Target, a response regulator receiver domain-containing protein from Arcticibacter: MTKKVVIIERDRDILEVVSYILVDAGYAVSAIGPEDVTLEYIISEKPNLILLDVINISKEGTALCKAIKDNPELGKIPVVALSTHLKPQLIKETCADDVMKKPFDIDELLQIVEEHI

Starting antibody Fv: VH: QVQLVQSGAEVKKPGASVKLSCKASGYTFTDYGMNWVRQAPGQGLEWIGRIYPENGKTSYAQKFQGRATLTADESTSTAYMELSSLRSEDTAVYFCARNEIINGNNLFDYWGQGTLVTVSS VL: DIQMTQSPSSLSASVGDRVTITCRASQSIFIFLNWYQQKPGKAPKLLIYAASKLQSGVPSRFSGSGSGTDFTLTISSLQPEDFATYYCQQVLRKPPTFGQGTKVEIK

Folding the sequences together gives this model.
Amino acid sequence: MTKKVVIIERDRDILEVVSYILVDAGYAVSAIGPEDVTLEYIISEKPNLILLDVINISKEGTALCKAIKDNPELGKIPVVALSTHLKPQLIKETCADDVMKKPFDIDELLQIVEEHI
Amino acid sequence: QVQLVQSGAEVKKPGASVKLSCKASGYTFTDYGMNWVRQAPGQGLEWIGRIYPENGKTSYAQKFQGRATLTADESTSTAYMELSSLRSEDTAVYFCARNEIINGNNLFDYWGQGTLVTVSS
Amino acid sequence: DIQMTQSPSSLSASVGDRVTITCRASQSIFIFLNWYQQKPGKAPKLLIYAASKLQSGVPSRFSGSGSGTDFTLTISSLQPEDFATYYCQQVLRKPPTFGQGTKVEIK
């Protein structure tokens, strides 16, 4: 069974690179910017893991992460946050199951996805 | 100014070990990985391995697995490469190079001046 | 390991010439390719990363292009300080591997 990752990220270069790496590793990938994403979109993609860009731990910065976790159809899906700024423990305590710090190595990306998917 | 200053030239006999150093300055040492690359006389570039000083995580080319050991000392901002069981084929200039990551792309943006290691009987 | 093959192995050129160096990967590496310049007795210097992005401080006469398996480094108007050996490097898969080099010599 091909595992599917949904990537939600505002930086188009990161979207392209992460999508390429994961497809090359054998995952199905759906990539979308945060301005275009809805919970209905994510539900329809049926992901096994969500990579989600989290800017900060404010109410606004974690709103989508919390909405995913509170949704009965999505709440069990692992969420790995992508973040340049925040301490991983603070993000994990807020909404995500794990954090990948930006910048990231290809091996770090593959490892964290494998650990949670 | 980012600067990587490497230890001086070494002459070794076959079977010995060598430990080279690379002292970093001008940036936060734990924010970047450190690569080691060698170049035999008149030859191209060969990657040995990489260490991330923040957590000590290492990776090595298969050719060097078991012979090369990479370490780092945060308190002195110094990376080390030890190569054991030296052979004449190990005669080369050994470089350290800082590992920058931009959107998953690893690039070696600053290099040390290189250390010549000569292995001869 | 991904093999990187450069062409030509060496070339002779005059100041002002347009110089093109190619690099081919044994399998697709997307855009995970860097270019370095090395002068005799010196460490390599990063020129281009991600196939086409110019490193800070590198003259704009250097450019890179390509994706997948075929990549090109171009020097639009060769200068006296550009006589050196040039290396491509893939960084998609461990071990990162270098091409064998292209020596650019004065004609």

The site combined a helical stretch of the target (D13 to D24) with a strand, loop and helix (K101 to Q111). Acidic residues accompanied the hydrophobic V17, I21, F104 and I106. Numbering is sequential along each chain and follows no antibody scheme. All structures and binding effects here were computed; none were measured.

Initially, heavy-chain I101 lay against target P103 and F104, and light-chain F32 against target V17, I21 and I106. Light-chain S28, F30 and L92 met target Y20, while light-chain K53, R93 and K94 formed salt bridges with target D13, D24 and D107, respectively. Each step began from the baseline, the best design so far.

## Step 1: CDR-H3

Introducing heavy-chain N106->H gave a large decline in predicted binding. The asparagine had no stable target contact, and the variant could not be placed reliably, so contacts did not explain the loss.

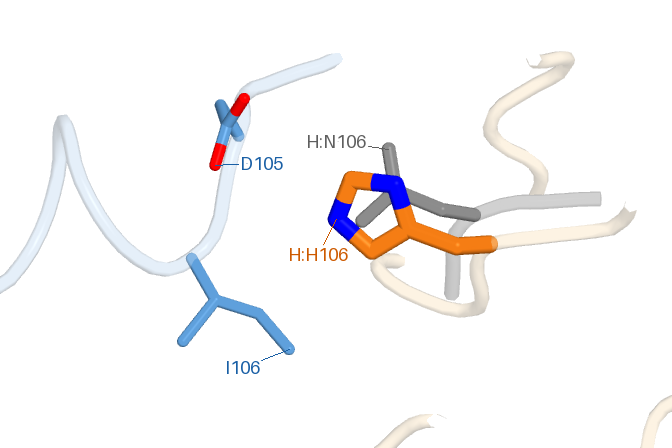
Heavy-chain N106->H, with the old side chain gray, the new one orange, and target D105 and I106 blue. Each close-up shows one of several predicted models, with close polar atoms joined by dashes; some don't hold up in repeat predictions, and the text doesn't count them.

## Step 2: CDR-H3 and CDR-L3

With heavy-chain I101->V and light-chain R93->E, binding would probably be severely compromised. No dependable complex emerged. Valine shortened the side chain facing target P103 and F104, and glutamate put a like charge opposite target D24. Either could have hurt.

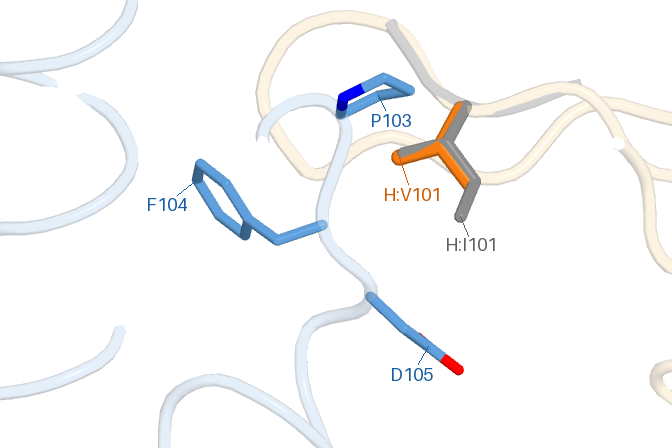
Heavy-chain I101->V, overlaid on the earlier pose, with target P103, F104 and D105.

## Step 3: CDR-L1 and CDR-L3

For light-chain S28->K with L92->I, predicted affinity fell far below the baseline. Both original residues met target Y20, serine by hydrogen bonding and leucine by packing. Disturbing that pair may explain why the binding geometry became uncertain.

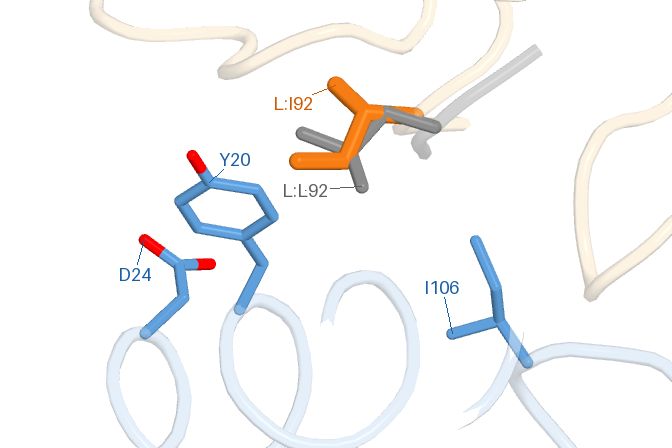
Light-chain L92->I with target Y20, D24 and I106.

## Step 4: CDR-H2 and CDR-H3

The heavy-chain K57->S, I101->F variant was predicted to bind much worse and had no trustworthy placement. The lysine had made no lasting contact. An aromatic ring might have crowded target P103 and F104, though neither change was tested alone.

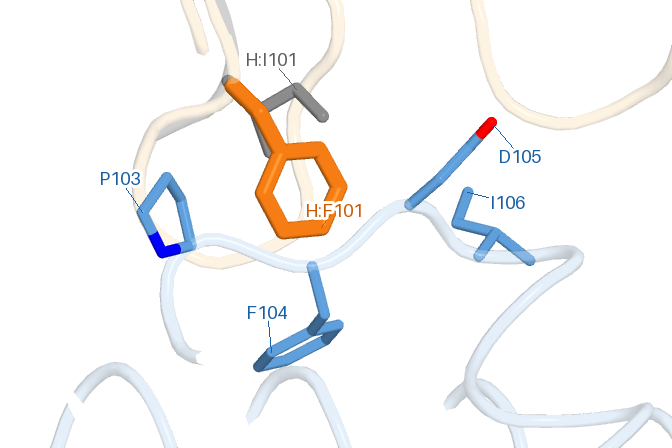
Heavy-chain I101->F, overlaid on the earlier pose, with target P103 through I106.

## Step 5: CDR-H3 and CDR-L3

Heavy-chain I101->L with light-chain L92->F. Direction of predicted binding: sharply upward. Both entered the baseline.

The new leucine kept target P103 and F104 and added D105. The phenylalanine kept target Y20 and reached D24 and I106, plausibly through its broader surface. Elsewhere, heavy-chain G104 gained a backbone-to-backbone hydrogen bond with target F104, light-chain F30 reached target V17, and heavy-chain N103 loosened from target I14. The credit could not be divided.

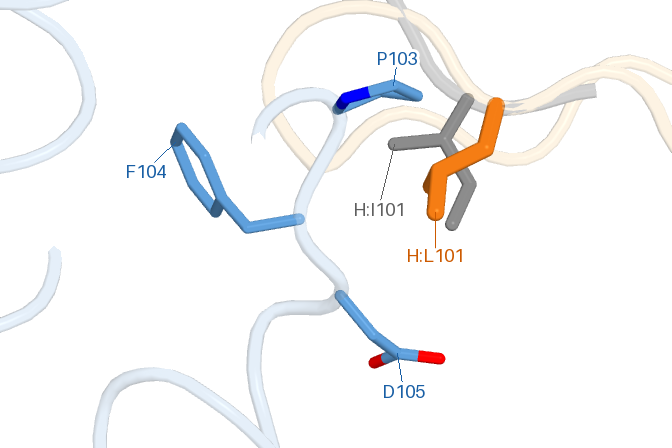
Heavy-chain I101->L with target P103, F104 and D105.

## Step 6: CDR-H3

Introducing heavy-chain N103->I and G104->E brought a steep decline in predicted binding, with no reliable complex. The asparagine had only grazed the target, while the glycine had bonded to the backbone of target F104. Glutamate may have forced a charge into hydrophobic surroundings.

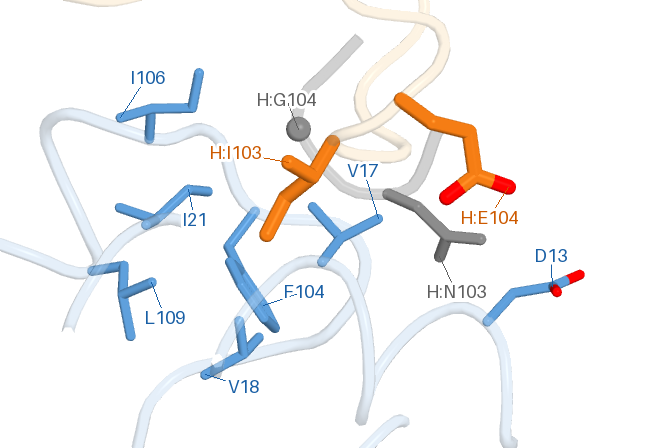
Heavy-chain N103->I and G104->E with target D13, V17, I21 and F104.

## Step 7: CDR-L1 and CDR-L3

With light-chain F30->N and V91->W, binding would probably be greatly weakened. The variant's placement was uncertain. Asparagine removed a ring that had covered target E16, V17 and Y20, and tryptophan may have been too bulky where valine had just brushed target I106.

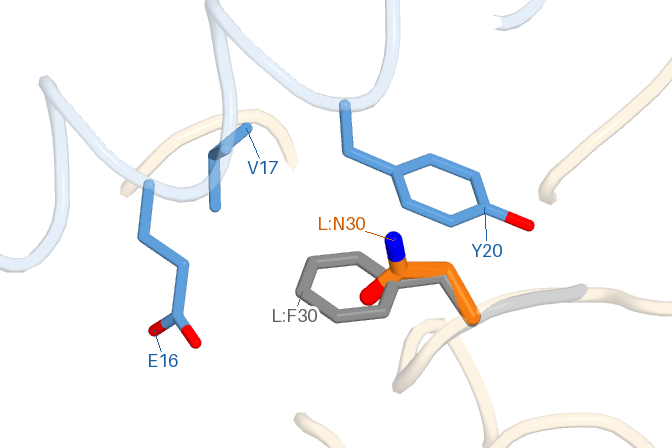
Light-chain F30->N, overlaid on the earlier pose, with target E16, V17 and Y20.

## Step 8: CDR-H2

For heavy-chain Y52->R, predicted affinity roughly matched the baseline, and the change was not kept. A glancing contact with target D105 became salt bridges to target D105 and E108. The cost of stripping water from those charges may have offset their attraction.

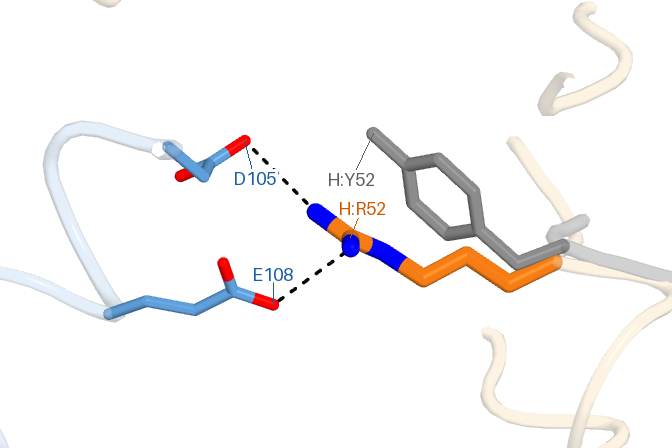
Heavy-chain Y52->R with target D105 and E108.

## Step 9: CDR-L3

The light-chain V91->Y variant was predicted to bind worse. Valine's faint contact with target I106 disappeared, and light-chain F92 lost target D24, suggesting that the added bulk disturbed the loop. Heavy-chain R50 gained a salt bridge to target D105 and heavy-chain N103 regained target I14, but these did not compensate.

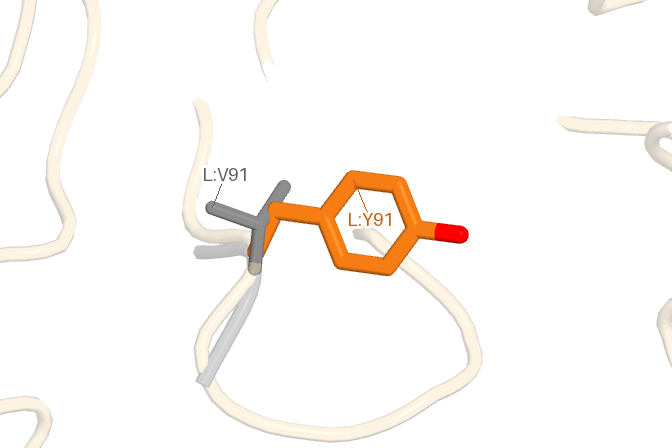
Light-chain V91->Y, with no target residue near enough to draw.

## Step 10: CDR-L1

Light-chain F30->M with F32->S. Direction of predicted binding: sharply downward. Together, the rings had covered target E16, V17, Y20, I21 and I106. Flexible methionine and small, polar serine probably could not replace that surface, and no convincing complex emerged.

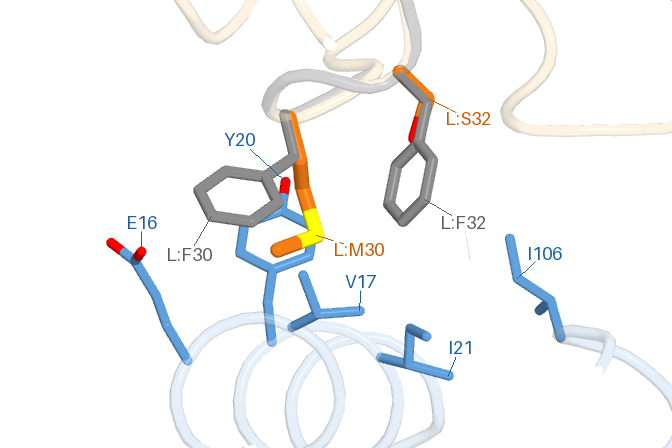
Light-chain F30->M and F32->S, overlaid on the earlier pose, with target V17, Y20, I21 and I106.

## Step 11: CDR-L3

Introducing light-chain F92->Y improved predicted binding, and it joined the baseline. The ring still rested against target Y20, D24 and I106, and now also hydrogen-bonded to D24. Since tyrosine added only a hydroxyl, a good donor for a carboxylate, that bond was the likely cause.

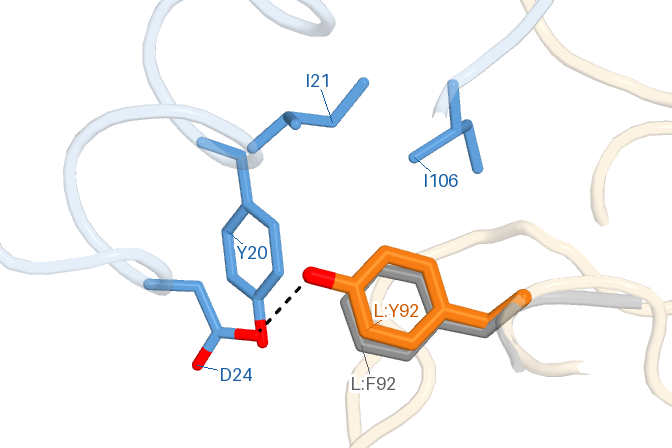
Light-chain F92->Y with target Y20, I21, D24 and I106.

## Step 12: CDR-L1

With light-chain F30->H and I31->F, binding would probably be badly compromised. Histidine kept target Y20 and hydrogen-bonded to D24, but gave up E16 and V17. Light-chain position 31, previously unengaged, also met target Y20.

Light-chain S28 and Y92 lost their contacts with target Y20, and light-chain R93 lost its bridge to target D24. The new residues appeared to displace established partners, outweighing new salt bridges from heavy-chain R50 and E54 to target D105 and K101.

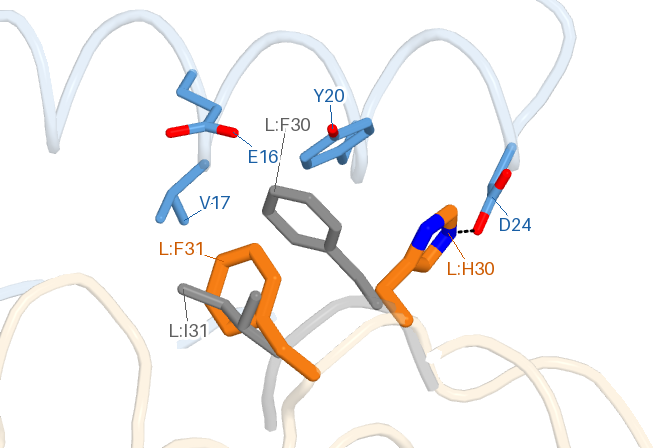
Light-chain F30->H and I31->F with target E16, V17, Y20 and D24.

## Step 13: CDR-L3

For light-chain Y92->R, predicted affinity decreased relative to the baseline. Arginine formed a salt bridge with target D24 but surrendered the ring's packing against target Y20 and I106. Light-chain K94 also lost its bridge to target D107. Charge pairing seemed a poor substitute for aromatic contact.

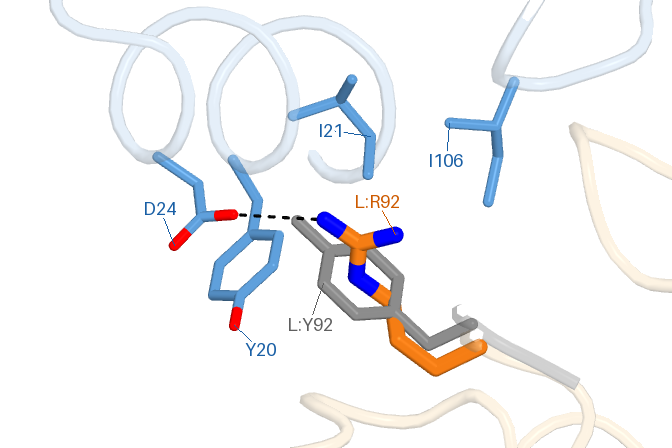
Light-chain Y92->R with target Y20, I21, D24 and I106.

## Step 14: CDR-H3

The heavy-chain L101->I, G104->L variant was predicted to bind better and became the baseline. The restored isoleucine kept target P103, F104 and D105. Where glycine had offered a backbone hydrogen bond, leucine nestled among target V17, V18, I21, F104, D105, I106 and L109. Filling this largely hydrophobic pocket plausibly helped, although the changes were not separated.

Heavy-chain N106 gained a hydrogen bond to target D105. The design tolerated losing the salt bridges of light-chain K53 and R93, and light-chain Y92's packing against target D24.

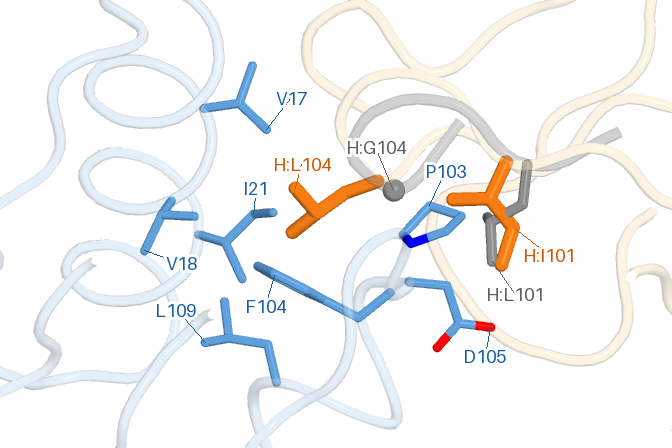
Heavy-chain G104->L and L101->I with target V17, V18, I21, P103, F104 and L109.

## Step 15: CDR-H3 and CDR-L3

Heavy-chain N106->H with light-chain Y92->F. Direction of predicted binding: steeply downward. Histidine preserved the hydrogen bond and packing with target D105. Phenylalanine kept target I106 and gained I21 but lost the hydrogen bond to D24, while heavy-chain L104 lost target I21. Steps 1 and 11 suggested that both changes could have contributed.

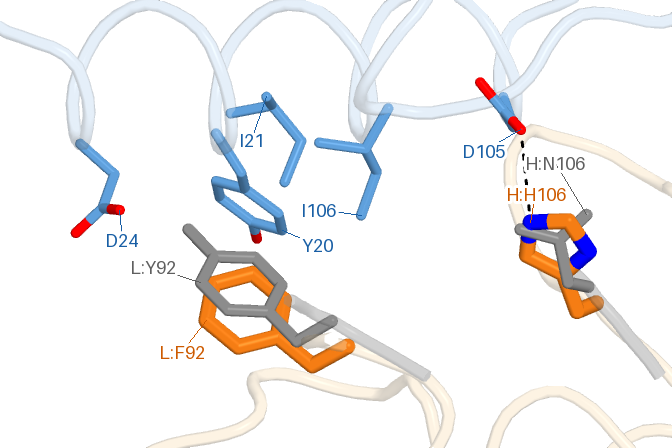
Light-chain Y92->F and heavy-chain N106->H with target I21, D24, D105 and I106.

## Step 16: CDR-H3

Introducing heavy-chain I101->M and L104->K caused a large drop in predicted binding and left the complex uncertain. Lysine would probably have buried a charge in the pocket leucine had filled. Methionine, replacing isoleucine beside target P103 to D105, may also have hurt.

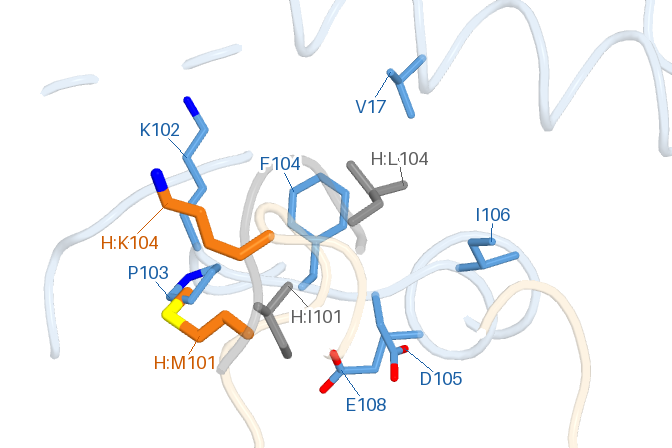
Heavy-chain L104->K and I101->M, overlaid on the earlier pose, with target V17, P103, F104 and I106.

## Step 17: CDR-H3

With heavy-chain I101->M and N106->Q, binding would probably be much weaker. Methionine retained target P103, F104 and D105, but the longer glutamine lost the hydrogen bond to target D105 and merely skimmed it. Heavy-chain L104 lost target I21, D105 and L109, suggesting a less well seated loop. Light-chain R93 regained its bridge to target D24 without rescuing the design.

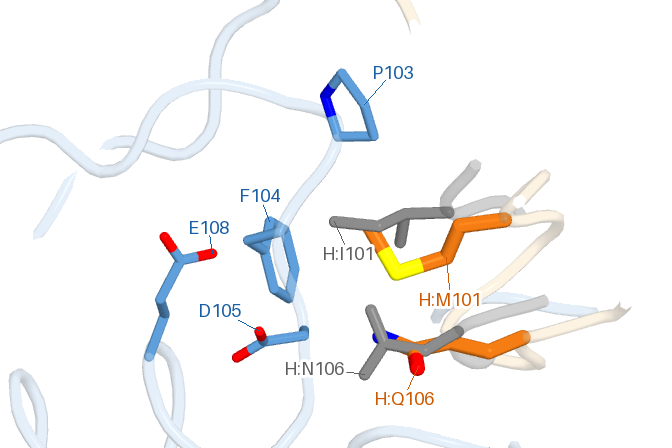
Heavy-chain I101->M and N106->Q with target P103, F104, D105 and E108.

## Best design

The design from step 14 remained the best: VH: QVQLVQSGAEVKKPGASVKLSCKASGYTFTDYGMNWVRQAPGQGLEWIGRIYPENGKTSYAQKFQGRATLTADESTSTAYMELSSLRSEDTAVYFCARNEIINLNNLFDYWGQGTLVTVSS VL: DIQMTQSPSSLSASVGDRVTITCRASQSIFIFLNWYQQKPGKAPKLLIYAASKLQSGVPSRFSGSGSGTDFTLTISSLQPEDFATYYCQQVYRKPPTFGQGTKVEIK

It differed from the start by heavy-chain G104->L and light-chain L92->Y. Its predicted binding was far better, and its interface was modelled with confidence.

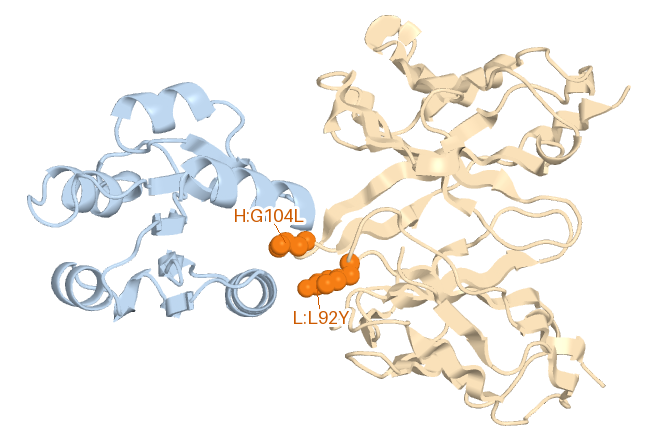
The final complex, with the target pale blue, the binder pale orange, and side chains differing from the start as orange spheres.

## What the predictions favored

The predictions favored a hydrophobic center: heavy-chain L104 in the pocket around target V17, I21 and L109, isoleucine or leucine at heavy-chain 101 beside target P103 and F104, and light-chain F30 and F32 across target V17, Y20, I21 and I106.

Around it, they favored tyrosine at light-chain 92, bonding to target D24 while touching I106, and a short amide at heavy-chain 106 for target D105. Light-chain S28 bonded to target Y20, and light-chain K94 and heavy-chain E54 paired with target D107 and K101.

They disfavored charge at heavy-chain 104, histidine or glutamine at heavy-chain 106, large rings at light-chain 91, and replacing the CDR-L1 phenylalanines, though much of this evidence came from paired changes. Extra salt bridges alone brought no predicted gain, and trading close packing for them went with weaker predicted binding.